# Reading an antibody interface with ribosomal protein uS8

The starting design is an antibody Fv, with a heavy chain (HC) and a light chain (LC), set against small ribosomal subunit protein uS8 from Nitrosopumilus maritimus. Every structure here, and every gain, loss or tie, is a computational estimate rather than a measurement.

Target: MPATNILANLFVTLYNNETRRKGECTILPTSKLGIEVLKTLQKDGYIGEFEHIDDKRGGKFKIKLLAKITKCGAISPRFKVKTDEFNNWEQQYLPAYDRGMLLVTTNQGVMSHHEATQKGIGGFLIGYVY

Starting design: VH: EVQLVQSGAEVKKPGSSVKVSCKASGGTFSDYGMSWVRQAPGQGLEWMGGILPFDGYTNYAQKFQGRVTITADESTSTAYMELSSLRSEDTAVYYCARIDLKKRTFDSWGQGTLVTVSS VL: NFMLTQPHSVSESPGKTVTISCTRSSGNIKLGYVYWYQQRPGSAPTTVIYRYSERPSGVPDRFSGSIDSSSNSASLTISGLKTEDEADYYCQSFDRGIREYVFGGGTKLTVL

The two are predicted to dock like this:
Amino acid sequence: MPATNILANLFVTLYNNETRRKGECTILPTSKLGIEVLKTLQKDGYIGEFEHIDDKRGGKFKIKLLAKITKCGAISPRFKVKTDEFNNWEQQYLPAYDRGMLLVTTNQGVMSHHEATQKGIGGFLIGYVY
Amino acid sequence: EVQLVQSGAEVKKPGSSVKVSCKASGGTFSDYGMSWVRQAPGQGLEWMGGILPFDGYTNYAQKFQGRVTITADESTSTAYMELSSLRSEDTAVYYCARIDLKKRTFDSWGQGTLVTVSS
Amino acid sequence: NFMLTQPHSVSESPGKTVTISCTRSSGNIKLGYVYWYQQRPGSAPTTVIYRYSERPSGVPDRFSGSIDSSSNSASLTISGLKTEDEADYYCQSFDRGIREYVFGGGTKLTVL
């Protein structure tokens, strides 16, 4: 499965299980990018703890859901973004300046657009959550 | 045409709480954010916090964290701001302001509610 | 965290042009859009400029907004000044680092 489809599946699964008010969900297959995304979501309190389970077939994530996600999704194509260009993308994907985050892949890893702004680095938009 | 009508002026003693209401008419309540902005006499505008009614998300300015509670009742199209542990420096006009989620501007404001805190 | 600094007051004659500055204390002015509000005495504020330079419907085209990266500032310019323009003017931006709306200190415009 291409990395774009794997990431899209990750966000769709999170969204569907939050909408159904599940306390946890399982996502497969895993990826390095998926781990980075989940770490970023956890850091900002959108998900709880998650476990990477090596099942010898591509692995899976078991994720504690916190009922903190109203919506999330992958961004395709992955638009390149400079630190002073987030305003337009916030308006396109997020409901308010103070609600949610854009997920950015950078040369320092996946981070929120808040952290990318603080660090003065750009990257590529890969998803959003709120 | 959106109108925001706030509750009337209040006089409070230090240490007490105040709860100001803001009723929206016109438009769809859940399509907008609602913020509270205060203005002390002769002073500028100060953002206190806000709520997104569609999912209940609240955000508070750090200065007010722990003292302010903002709620919304979608069925009555009414937002509320409660400020506790009042001090004399909390004397101000308190505005509710709707934020347009597309333009991201405070595009409609209530008439303001004067809260006076005096011993 | 940043502050938005405005002059305390400006004055100008009817028919002339006035410019009100709004200087961001840290980080680039482009990191957050700047909005402008007019507040007449005894009234609630109203938006006159959103996203640096865009005018809401009903705001006269003599109100304009701009930014200047070299001074790290935004400006509100009012041409053809009228006595009804006498008001307090506030710039506002969003601080992504602390997730708060930030207002400038305000500028009292007097039309003499």
């Amino acid at each position: 499965m291409p990395a774009t489809n794997i990431l899209a599946n990750l966000f769709v699964t999170l969204y569907n299980n939050e909408t159904r008010r599940k306390g946890e969900c399982t996502i497969l297959p895993t990826s390095k990018l998926g781990i980075e995304v989940l770490k970023t979501l956890q850091k900002d309190g959108y998900i709880g703890e998650f476990e990477h389970i090596d099942d010898k077939r591509g692995g899976k994530f078991k994720i504690k859901l916190l009922a903190k996600i109203t919506k999330c999704g992958a961004i395709s194509p992955r638009f390149k973004v400079k630190t002073d260009e987030f305003n337009n993308w916030e308006q396109q994907y997020l409901p308010a300046y103070d609600r949610g985050m854009l997920l950015v892949t950078t040369n320092q890893g996946v981070m929120s657009h808040h952290e990318a702004t603080q660090k003065g680095i750009g990257g590529f938009l890969i998803g959003y959550v709120y | 045409e959106v109108q925001l009508v706030q509750s009337g002026a209040e006089v409070k003693k230090p240490g007490s709480s105040v709860k100001v209401s803001c009723k929206a008419s016109g438009g769809t309540f859940s399509d907008y954010g609602m913020s509270w902005v205060r203005q002390a006499p002769g002073q500028g505008l100060e953002w206190m916090g806000g709520i997104l009614p569609f999912d209940g998300y609240t955000n508070y300015a750090q200065k007010f964290q722990g003292r302010v509670t903002i709620t919304a009742d979608e069925s009555t199209s009414t937002a509320y701001m409660e400020l506790s542990s009042l001090r004399s420096e909390d004397t101000a006009v308190y505005y509710c302001a709707r934020i347009d989620l597309k333009k991201r501007t405070f595009d409609s404001w209530g008439q303001g509610t004067l809260v006076t805190v005096s011993s | 965290n940043f502050m938005l600094t405005q002059p305390h007051s400006v004055s100008e004659s009817p028919g002339k042009t006035v410019t009100i500055s709004c200087t961001r204390s840290s980080g680039n002015i482009k990191l957050g859009y700047v909005y402008w509000y007019q507040q007449r005495p005894g009234s609630a504020p109203t938006t006159v400029i959103y996203r640096y330079s865009e005018r809401p419907s009903g705001v006269p085209d003599r109100f304009s907004g701009s930014i200047d990266s070299s001074s790290n500032s935004a400006s509100l310019t009012i041409s053809g000044l009228k006595t009804e323009d006498e008001a307090d003017y506030y710039c506002q931006s969003f601080d992504r680092g602390i997730r708060e709306y930030v207002f400038g200190g305000g500028t009292k415009l007097t039309v003499l």

Numbering runs sequentially along each chain, without an antibody scheme. Binder residues carry HC or LC, and all others belong to the target.

The design straddles the target loop from L94 to R99. HC CDR2 covers P95, A96, D98 and R99, along with strand residues T70 and Y130, while HC R104 hydrogen-bonds to the target backbone. LC aromatics surround Y97, and LC R96 and LC R99 reach the neighboring helices. Each candidate is compared with the reference, the best design so far.

## HC F54Y, LC R96Q and LC R99H

Q: HC F54 rests on T70, P95 and Y130. LC R96 salt-bridges to E90 and hydrogen-bonds to N87 and T117, while LC R99 engages D44 and H114. With all three swapped, would you expect a stronger or weaker binder?

A: Much weaker, by prediction. No reliable pose emerges. Losing two salt bridges may matter, but no single swap can be blamed.

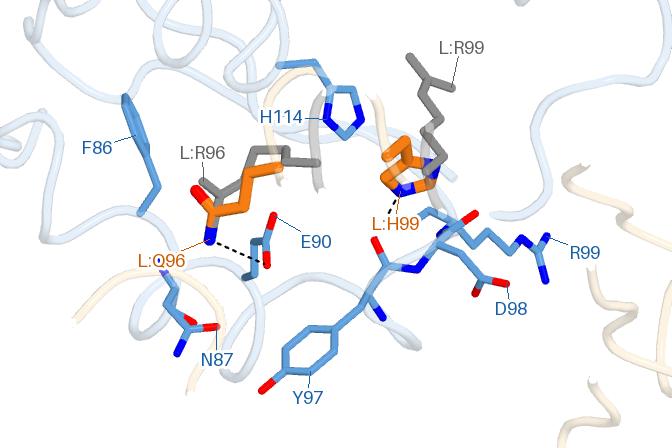
LC R96Q and LC R99H with target N87, E90 and H114, showing old side chains in gray, new ones in orange and target residues in blue. The close-ups each come from a single predicted structure, whose polar contacts are dashed; a bond that most other predictions lack is treated as absent in the text.

## HC G33K

Q: HC G33 has no steady target contact. Is a lysine here likely to gain or lose affinity?

A: Likely neither, so the reference stays. The lysine forms a salt bridge with D98, perhaps offset by lost packing on T70 and a lost hydrogen bond from HC Y57 to the D98 backbone.

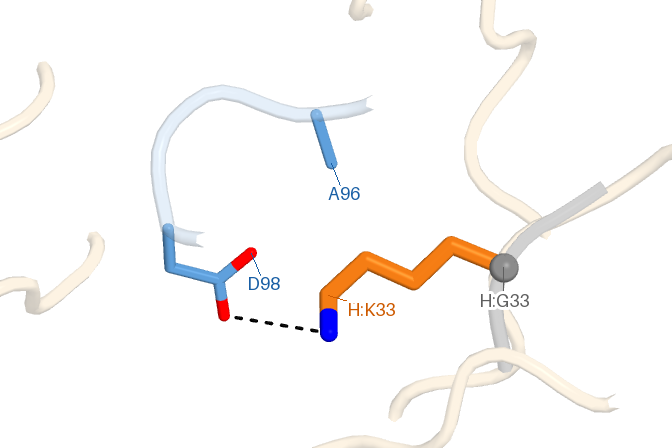
HC G33K with target A96 and D98.

## LC R96H

Q: Besides bonding to N87, E90 and T117, LC R96 lies against H113 and H114. Does histidine weaken or strengthen the modelled association?

A: It strengthens it slightly, and this candidate becomes the reference. Histidine hydrogen-bonds to H114 and packs against H114 and T117, while LC Y101 gains a hydrogen bond to D98. A compact polar ring may suit this helix well enough to offset the lost salt bridge.

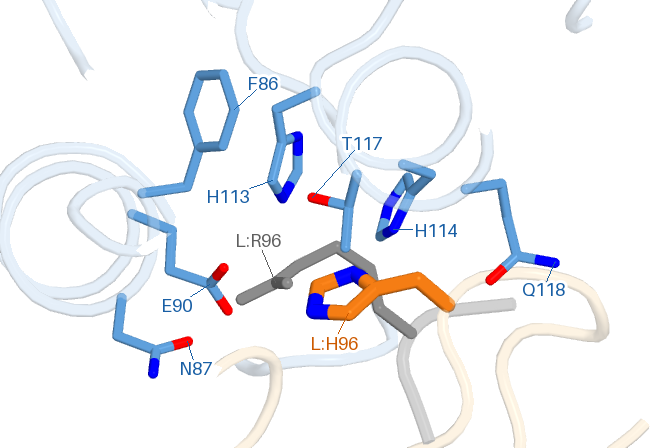
LC R96H with target N87, E90, H114 and T117.

## LC Y52L

Q: LC Y52 only grazes N87. Would you classify leucine here as affinity-enhancing, affinity-reducing or neutral?

A: Neutral in the prediction, and the swap is dropped. Leucine makes no steady contact, though other residues gain hydrogen bonds to N87 and Q91. The position seems peripheral.

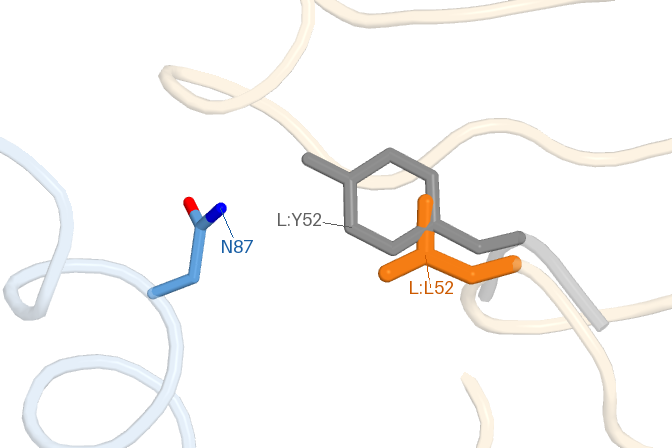
LC Y52L with target N87.

## HC N59K, LC K30S and LC Y101F

Q: HC N59 and LC Y101 both hydrogen-bond to D98, and LC K30 leans on D84. Plainly, do these swaps help or harm binding?

A: They harm predicted binding badly and are discarded. HC K59 and LC S30 have no steady contacts, while LC F101 still packs against Y97 and D98 but lacks the bonding hydroxyl. HC Y57 also loses its bond to the D98 backbone. Stripping D98 of polar partners is a plausible cause, though the swaps cannot be separated.

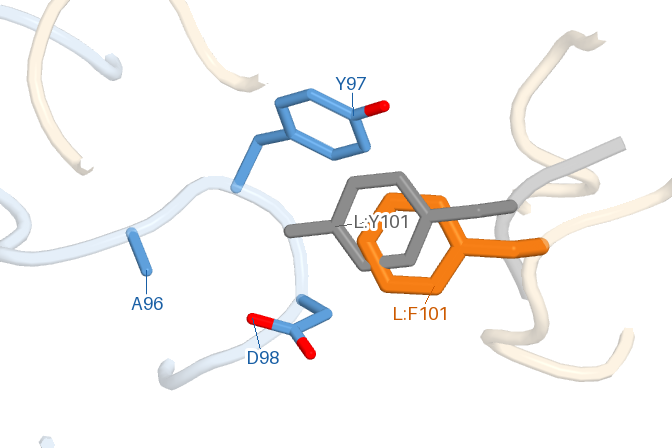
LC Y101F with target A96, Y97 and D98.

## HC Y57F, LC R99P and LC Y101R

Q: HC Y57 bonds to the D98 backbone, LC R99 pairs with D44, and LC Y101 contacts Y97 and D98. Would these swaps give a stronger or weaker binder?

A: Weaker, as computed, so the reference holds. All three new residues touch Y97 or D98, but the D44 salt bridge and two hydrogen bonds to D98 disappear, and HC D55 leaves T70. New bonds to Y97 and Q91 apparently do not compensate.

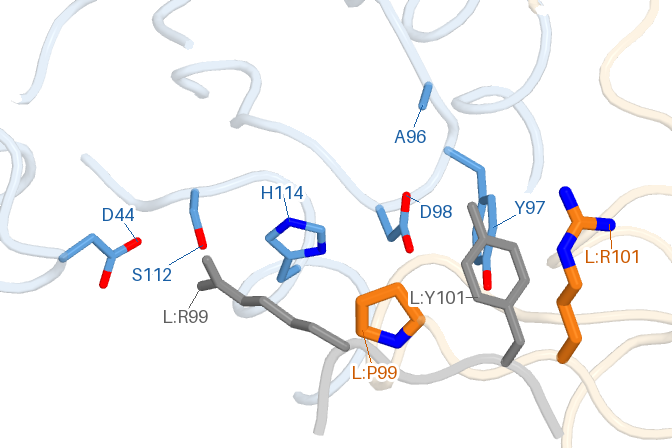
LC R99P and LC Y101R with target D44, Y97, D98 and H114.

## HC R104L

Q: HC R104 lies along Q91, A96 and Y97 and hydrogen-bonds to the L94 backbone. Is the leucine variant likely to gain or lose affinity?

A: It is predicted to lose a great deal and is set aside. Leucine keeps A96 and Y97 but loses Q91 and the backbone bond. A branched, nonpolar side chain probably fits poorly beside backbone carbonyls to which it cannot donate a hydrogen bond.

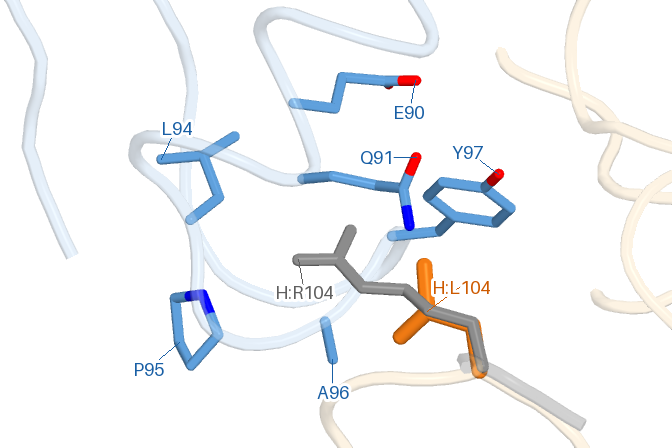
HC R104L with target Q91, L94, A96 and Y97.

## LC L31N

Q: In the reference, LC L31 touches T83 and T117. Is asparagine affinity-enhancing, affinity-reducing or neutral?

A: Slightly enhancing, by prediction, and it joins the reference. Asparagine keeps only the T117 contact. A polar group may suit these surroundings, but the contacts do not explain the gain.

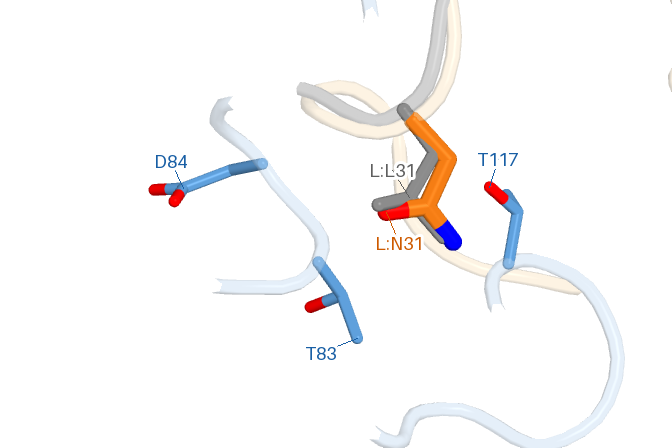
LC L31N with target T83, D84 and T117.

## HC L52F, HC K103Y and LC G32A

Q: HC L52 sits on A96 and R99, HC K103 has no steady contact, and LC G32 brushes N87. Does this trio of swaps help or harm?

A: It helps predicted binding, and all three carry forward. HC F52 spans A96, D98 and R99, LC A32 meets Y97, and HC Y103 finds no steady partner. HC L101 also reaches P95. Fuller packing around the loop may outweigh two lost hydrogen bonds to D98, though no swap can be credited alone.

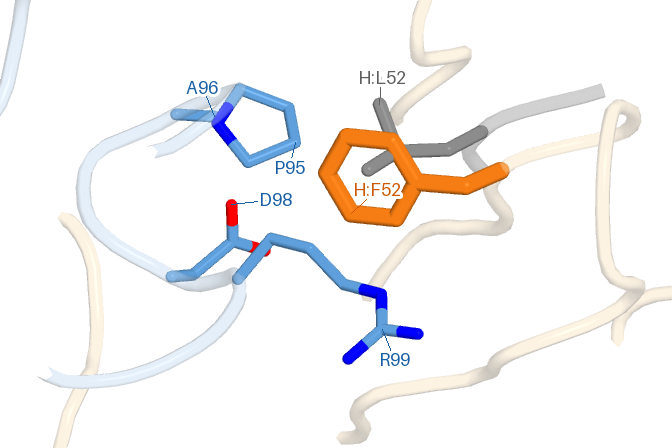
HC L52F with target A96, D98 and R99.

## LC R99T

Q: LC R99 salt-bridges to D44 and rests against H114. Does threonine weaken or strengthen the association?

A: It does neither in the model, and the reference stands. Threonine keeps H114 but loses D44, while LC K30 gains a salt bridge to D84. The D44 pairing appears dispensable, or at least replaceable.

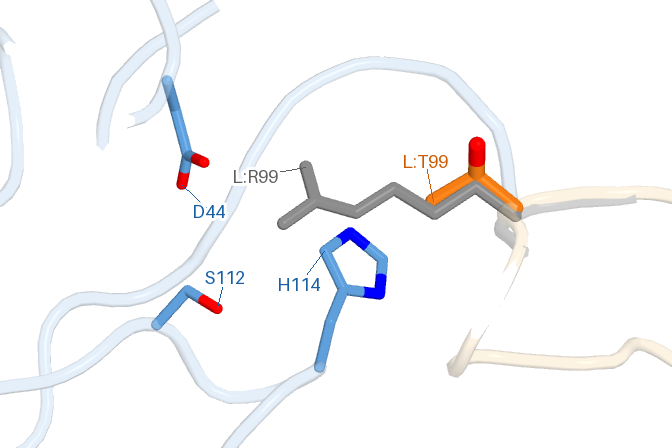
LC R99T with target D44, S112 and H114.

## HC D55Y, HC N59H and LC G97S

Q: HC D55 hydrogen-bonds to T70 and pairs with target R99. HC N59 now only skims D98, as LC G97 does Q118. Would you call the swapped design stronger or weaker?

A: Far weaker, the prediction says, and it is not kept. There is no dependable pose, so contacts cannot show which swap is responsible.

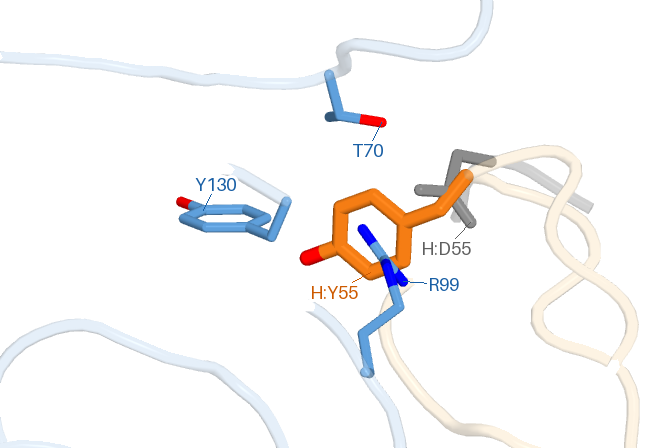
HC D55Y with target T70, R99 and Y130.

## HC R104G

Q: HC R104 now salt-bridges to E90, bonds to the A96 backbone and packs against Q91 and Y97. Is glycine likely to gain or lose affinity?

A: It is expected to lose a little, so arginine stays. Glycine scarcely reaches Q91 and Y97, but HC L101 gains packing on Q91 and L94, and HC N59 bonds to D98 again. An empty space may let neighbors compensate in a way leucine does not, although the two swaps start from different references.

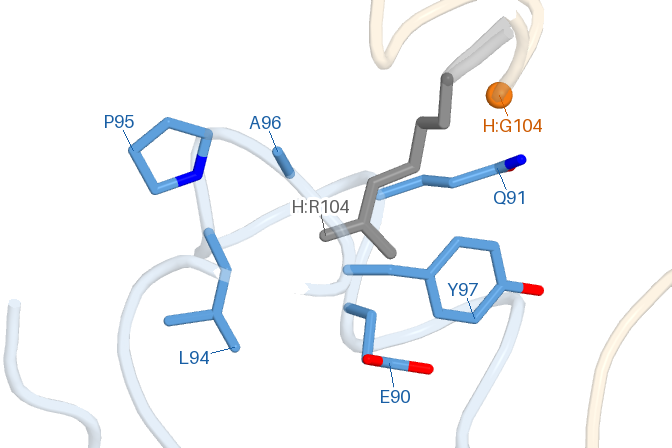
HC R104G with target E90, Q91, A96 and Y97.

## HC R104M, LC A32H and LC R51Y

Q: HC R104 engages E90, Q91, A96 and Y97, LC A32 touches Y97, and LC R51 hydrogen-bonds to Q91. Do these swaps weaken or strengthen the association?

A: They greatly weaken the predicted association, leaving no trustworthy pose, and are dropped. Lost arginine bonds or crowding near Y97 could contribute, but neither is isolated.

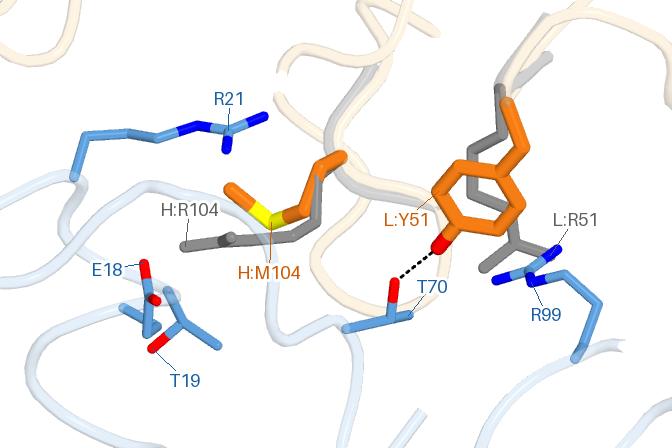
HC R104M and LC R51Y, with the old binder laid onto the new pose, beside target E18, T19, R21, T70 and R99.

## HC D55Y, HC Y57W and HC I99M

Q: HC D55 bonds to T70 and target R99, HC Y57 lies against that same arginine, and HC I99 grazes A96 and D98. Is this candidate affinity-enhancing, affinity-reducing or neutral?

A: Slightly reducing, as modelled, so the reference remains. HC Y55 keeps only packing on T70, and HC M99 has no steady contact. HC W57 bonds to T70 and spreads over P95, R99 and Y130, while HC F52 and HC F54 lose contacts. The tryptophan may mostly take over its neighbors' surface without making up for the lost salt bridge.

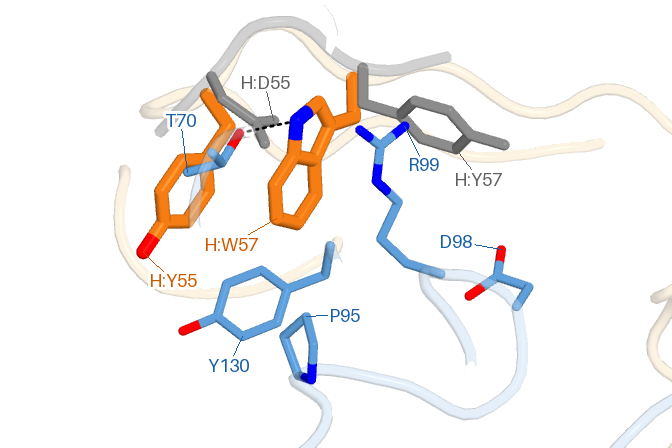
HC Y57W and HC D55Y with target T70, P95, R99 and Y130.

## LC G97H

Q: LC G97 makes only glancing contact with Q118. Does histidine help or harm?

A: Neither, really. Predicted binding holds, and glycine stays. Histidine packs against Q118 and HC R104 changes bonding partners, but extra contact at this edge seems to add little.

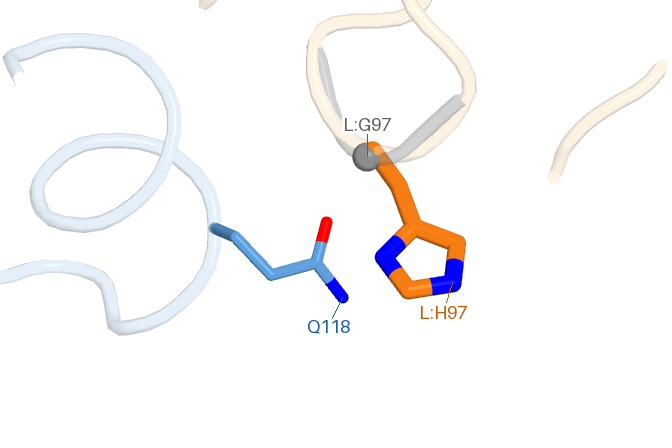
LC G97H with target Q118.

## LC N31S

Q: LC N31 rests on T117. Would serine make a stronger or weaker binder?

A: Neither. Computed binding is comparable, and the reference is unchanged. Serine just brushes T83, N87 and T117, suggesting that a small polar residue suffices without close packing.

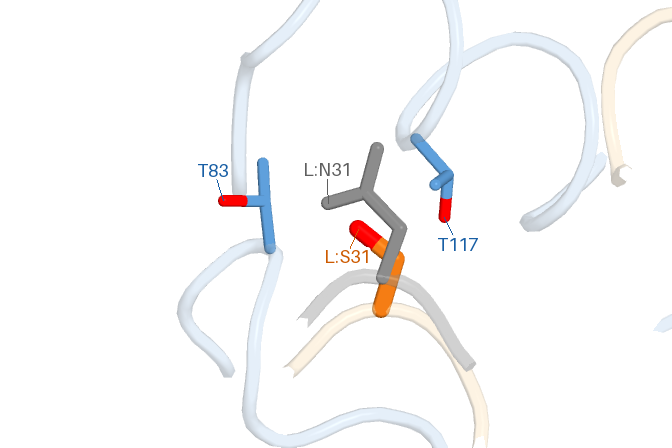
LC N31S with target T83 and T117.

## LC R99K

Q: LC R99 still pairs with D44 and touches H114. Is lysine likely to gain or lose affinity?

A: Likely neither. Predicted affinity holds, and the swap is not adopted. Lysine preserves the charge and both contacts, though the threonine result suggests this position is tolerant anyway.

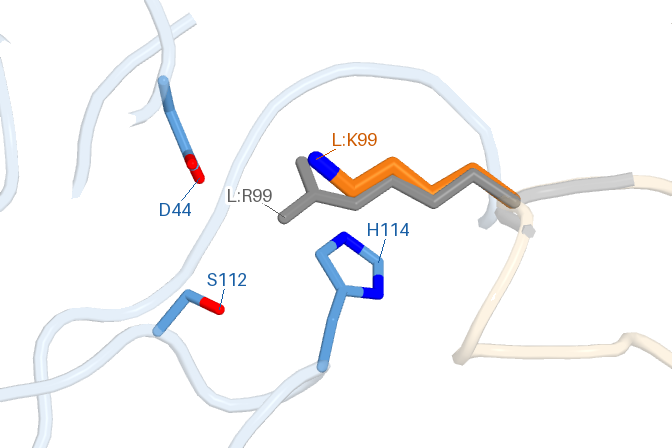
LC R99K with target D44, S112 and H114.

## LC R51S

Q: LC R51 hydrogen-bonds to Q91. Does serine weaken or strengthen the association?

A: It does neither, by prediction, and arginine remains. Serine hardly reaches Q91, but the backbone of HC K102 picks up a bond to that residue, which may compensate.

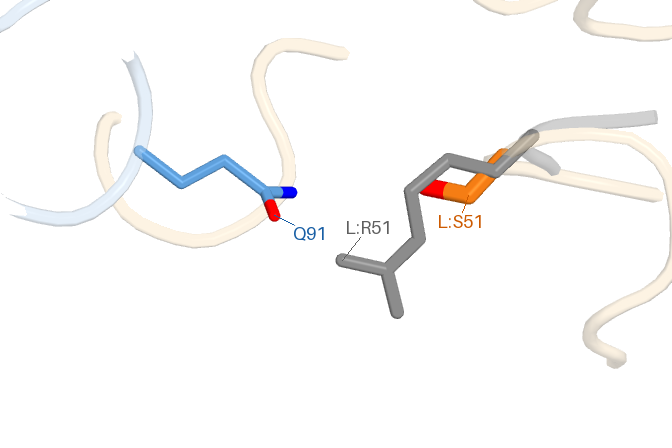
LC R51S with target Q91.

## What this target wants from a binder

The best design carries HC L52F, HC K103Y, LC L31N, LC G32A and LC R96H. It is predicted to bind far better than the starting design, with a confidently modelled interface.

Final design: VH: EVQLVQSGAEVKKPGSSVKVSCKASGGTFSDYGMSWVRQAPGQGLEWMGGIFPFDGYTNYAQKFQGRVTITADESTSTAYMELSSLRSEDTAVYYCARIDLKYRTFDSWGQGTLVTVSS VL: NFMLTQPHSVSESPGKTVTISCTRSSGNIKNAYVYWYQQRPGSAPTTVIYRYSERPSGVPDRFSGSIDSSSNSASLTISGLKTEDEADYYCQSFDHGIREYVFGGGTKLTVL

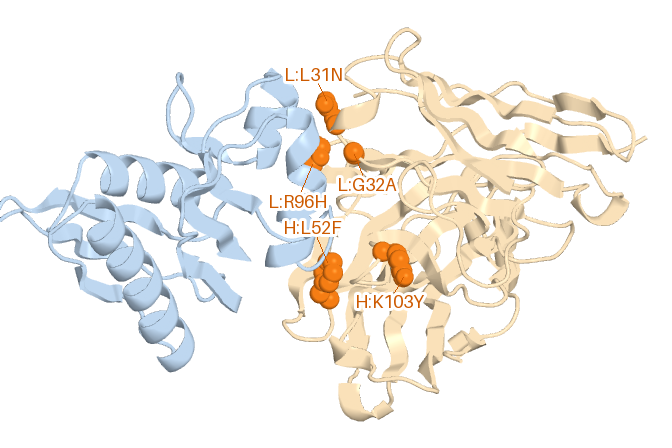
The final complex, with the target pale blue, the binder pale orange and side chains that differ from the start as orange spheres.

The predictions favor close, largely aromatic packing around the target loop from P95 to R99. HC F52, HC F54 and HC Y57 cover one part, while LC Y33, LC F94, LC Y101 and the small LC A32 gather around Y97. The support for HC F52 and LC A32 comes from a joint change with HC K103Y.

They also favor polar partners around that packing: acidic HC D55 for T70 and target R99, the LC Y101 hydroxyl for D98, and the long, basic HC R104 for E90 and the loop backbone. Near H114 and T117, LC H96 and the small polar LC N31 each give a slight predicted edge. The single swaps tried at HC G33, LC R51, LC Y52, LC G97 and LC R99 change little, so an added contact or salt bridge is no guarantee of a gain.

The clearest single swap to avoid is HC R104L. The predictions also disfavor combinations that remove several polar contacts together, particularly around D98, E90 and target R99.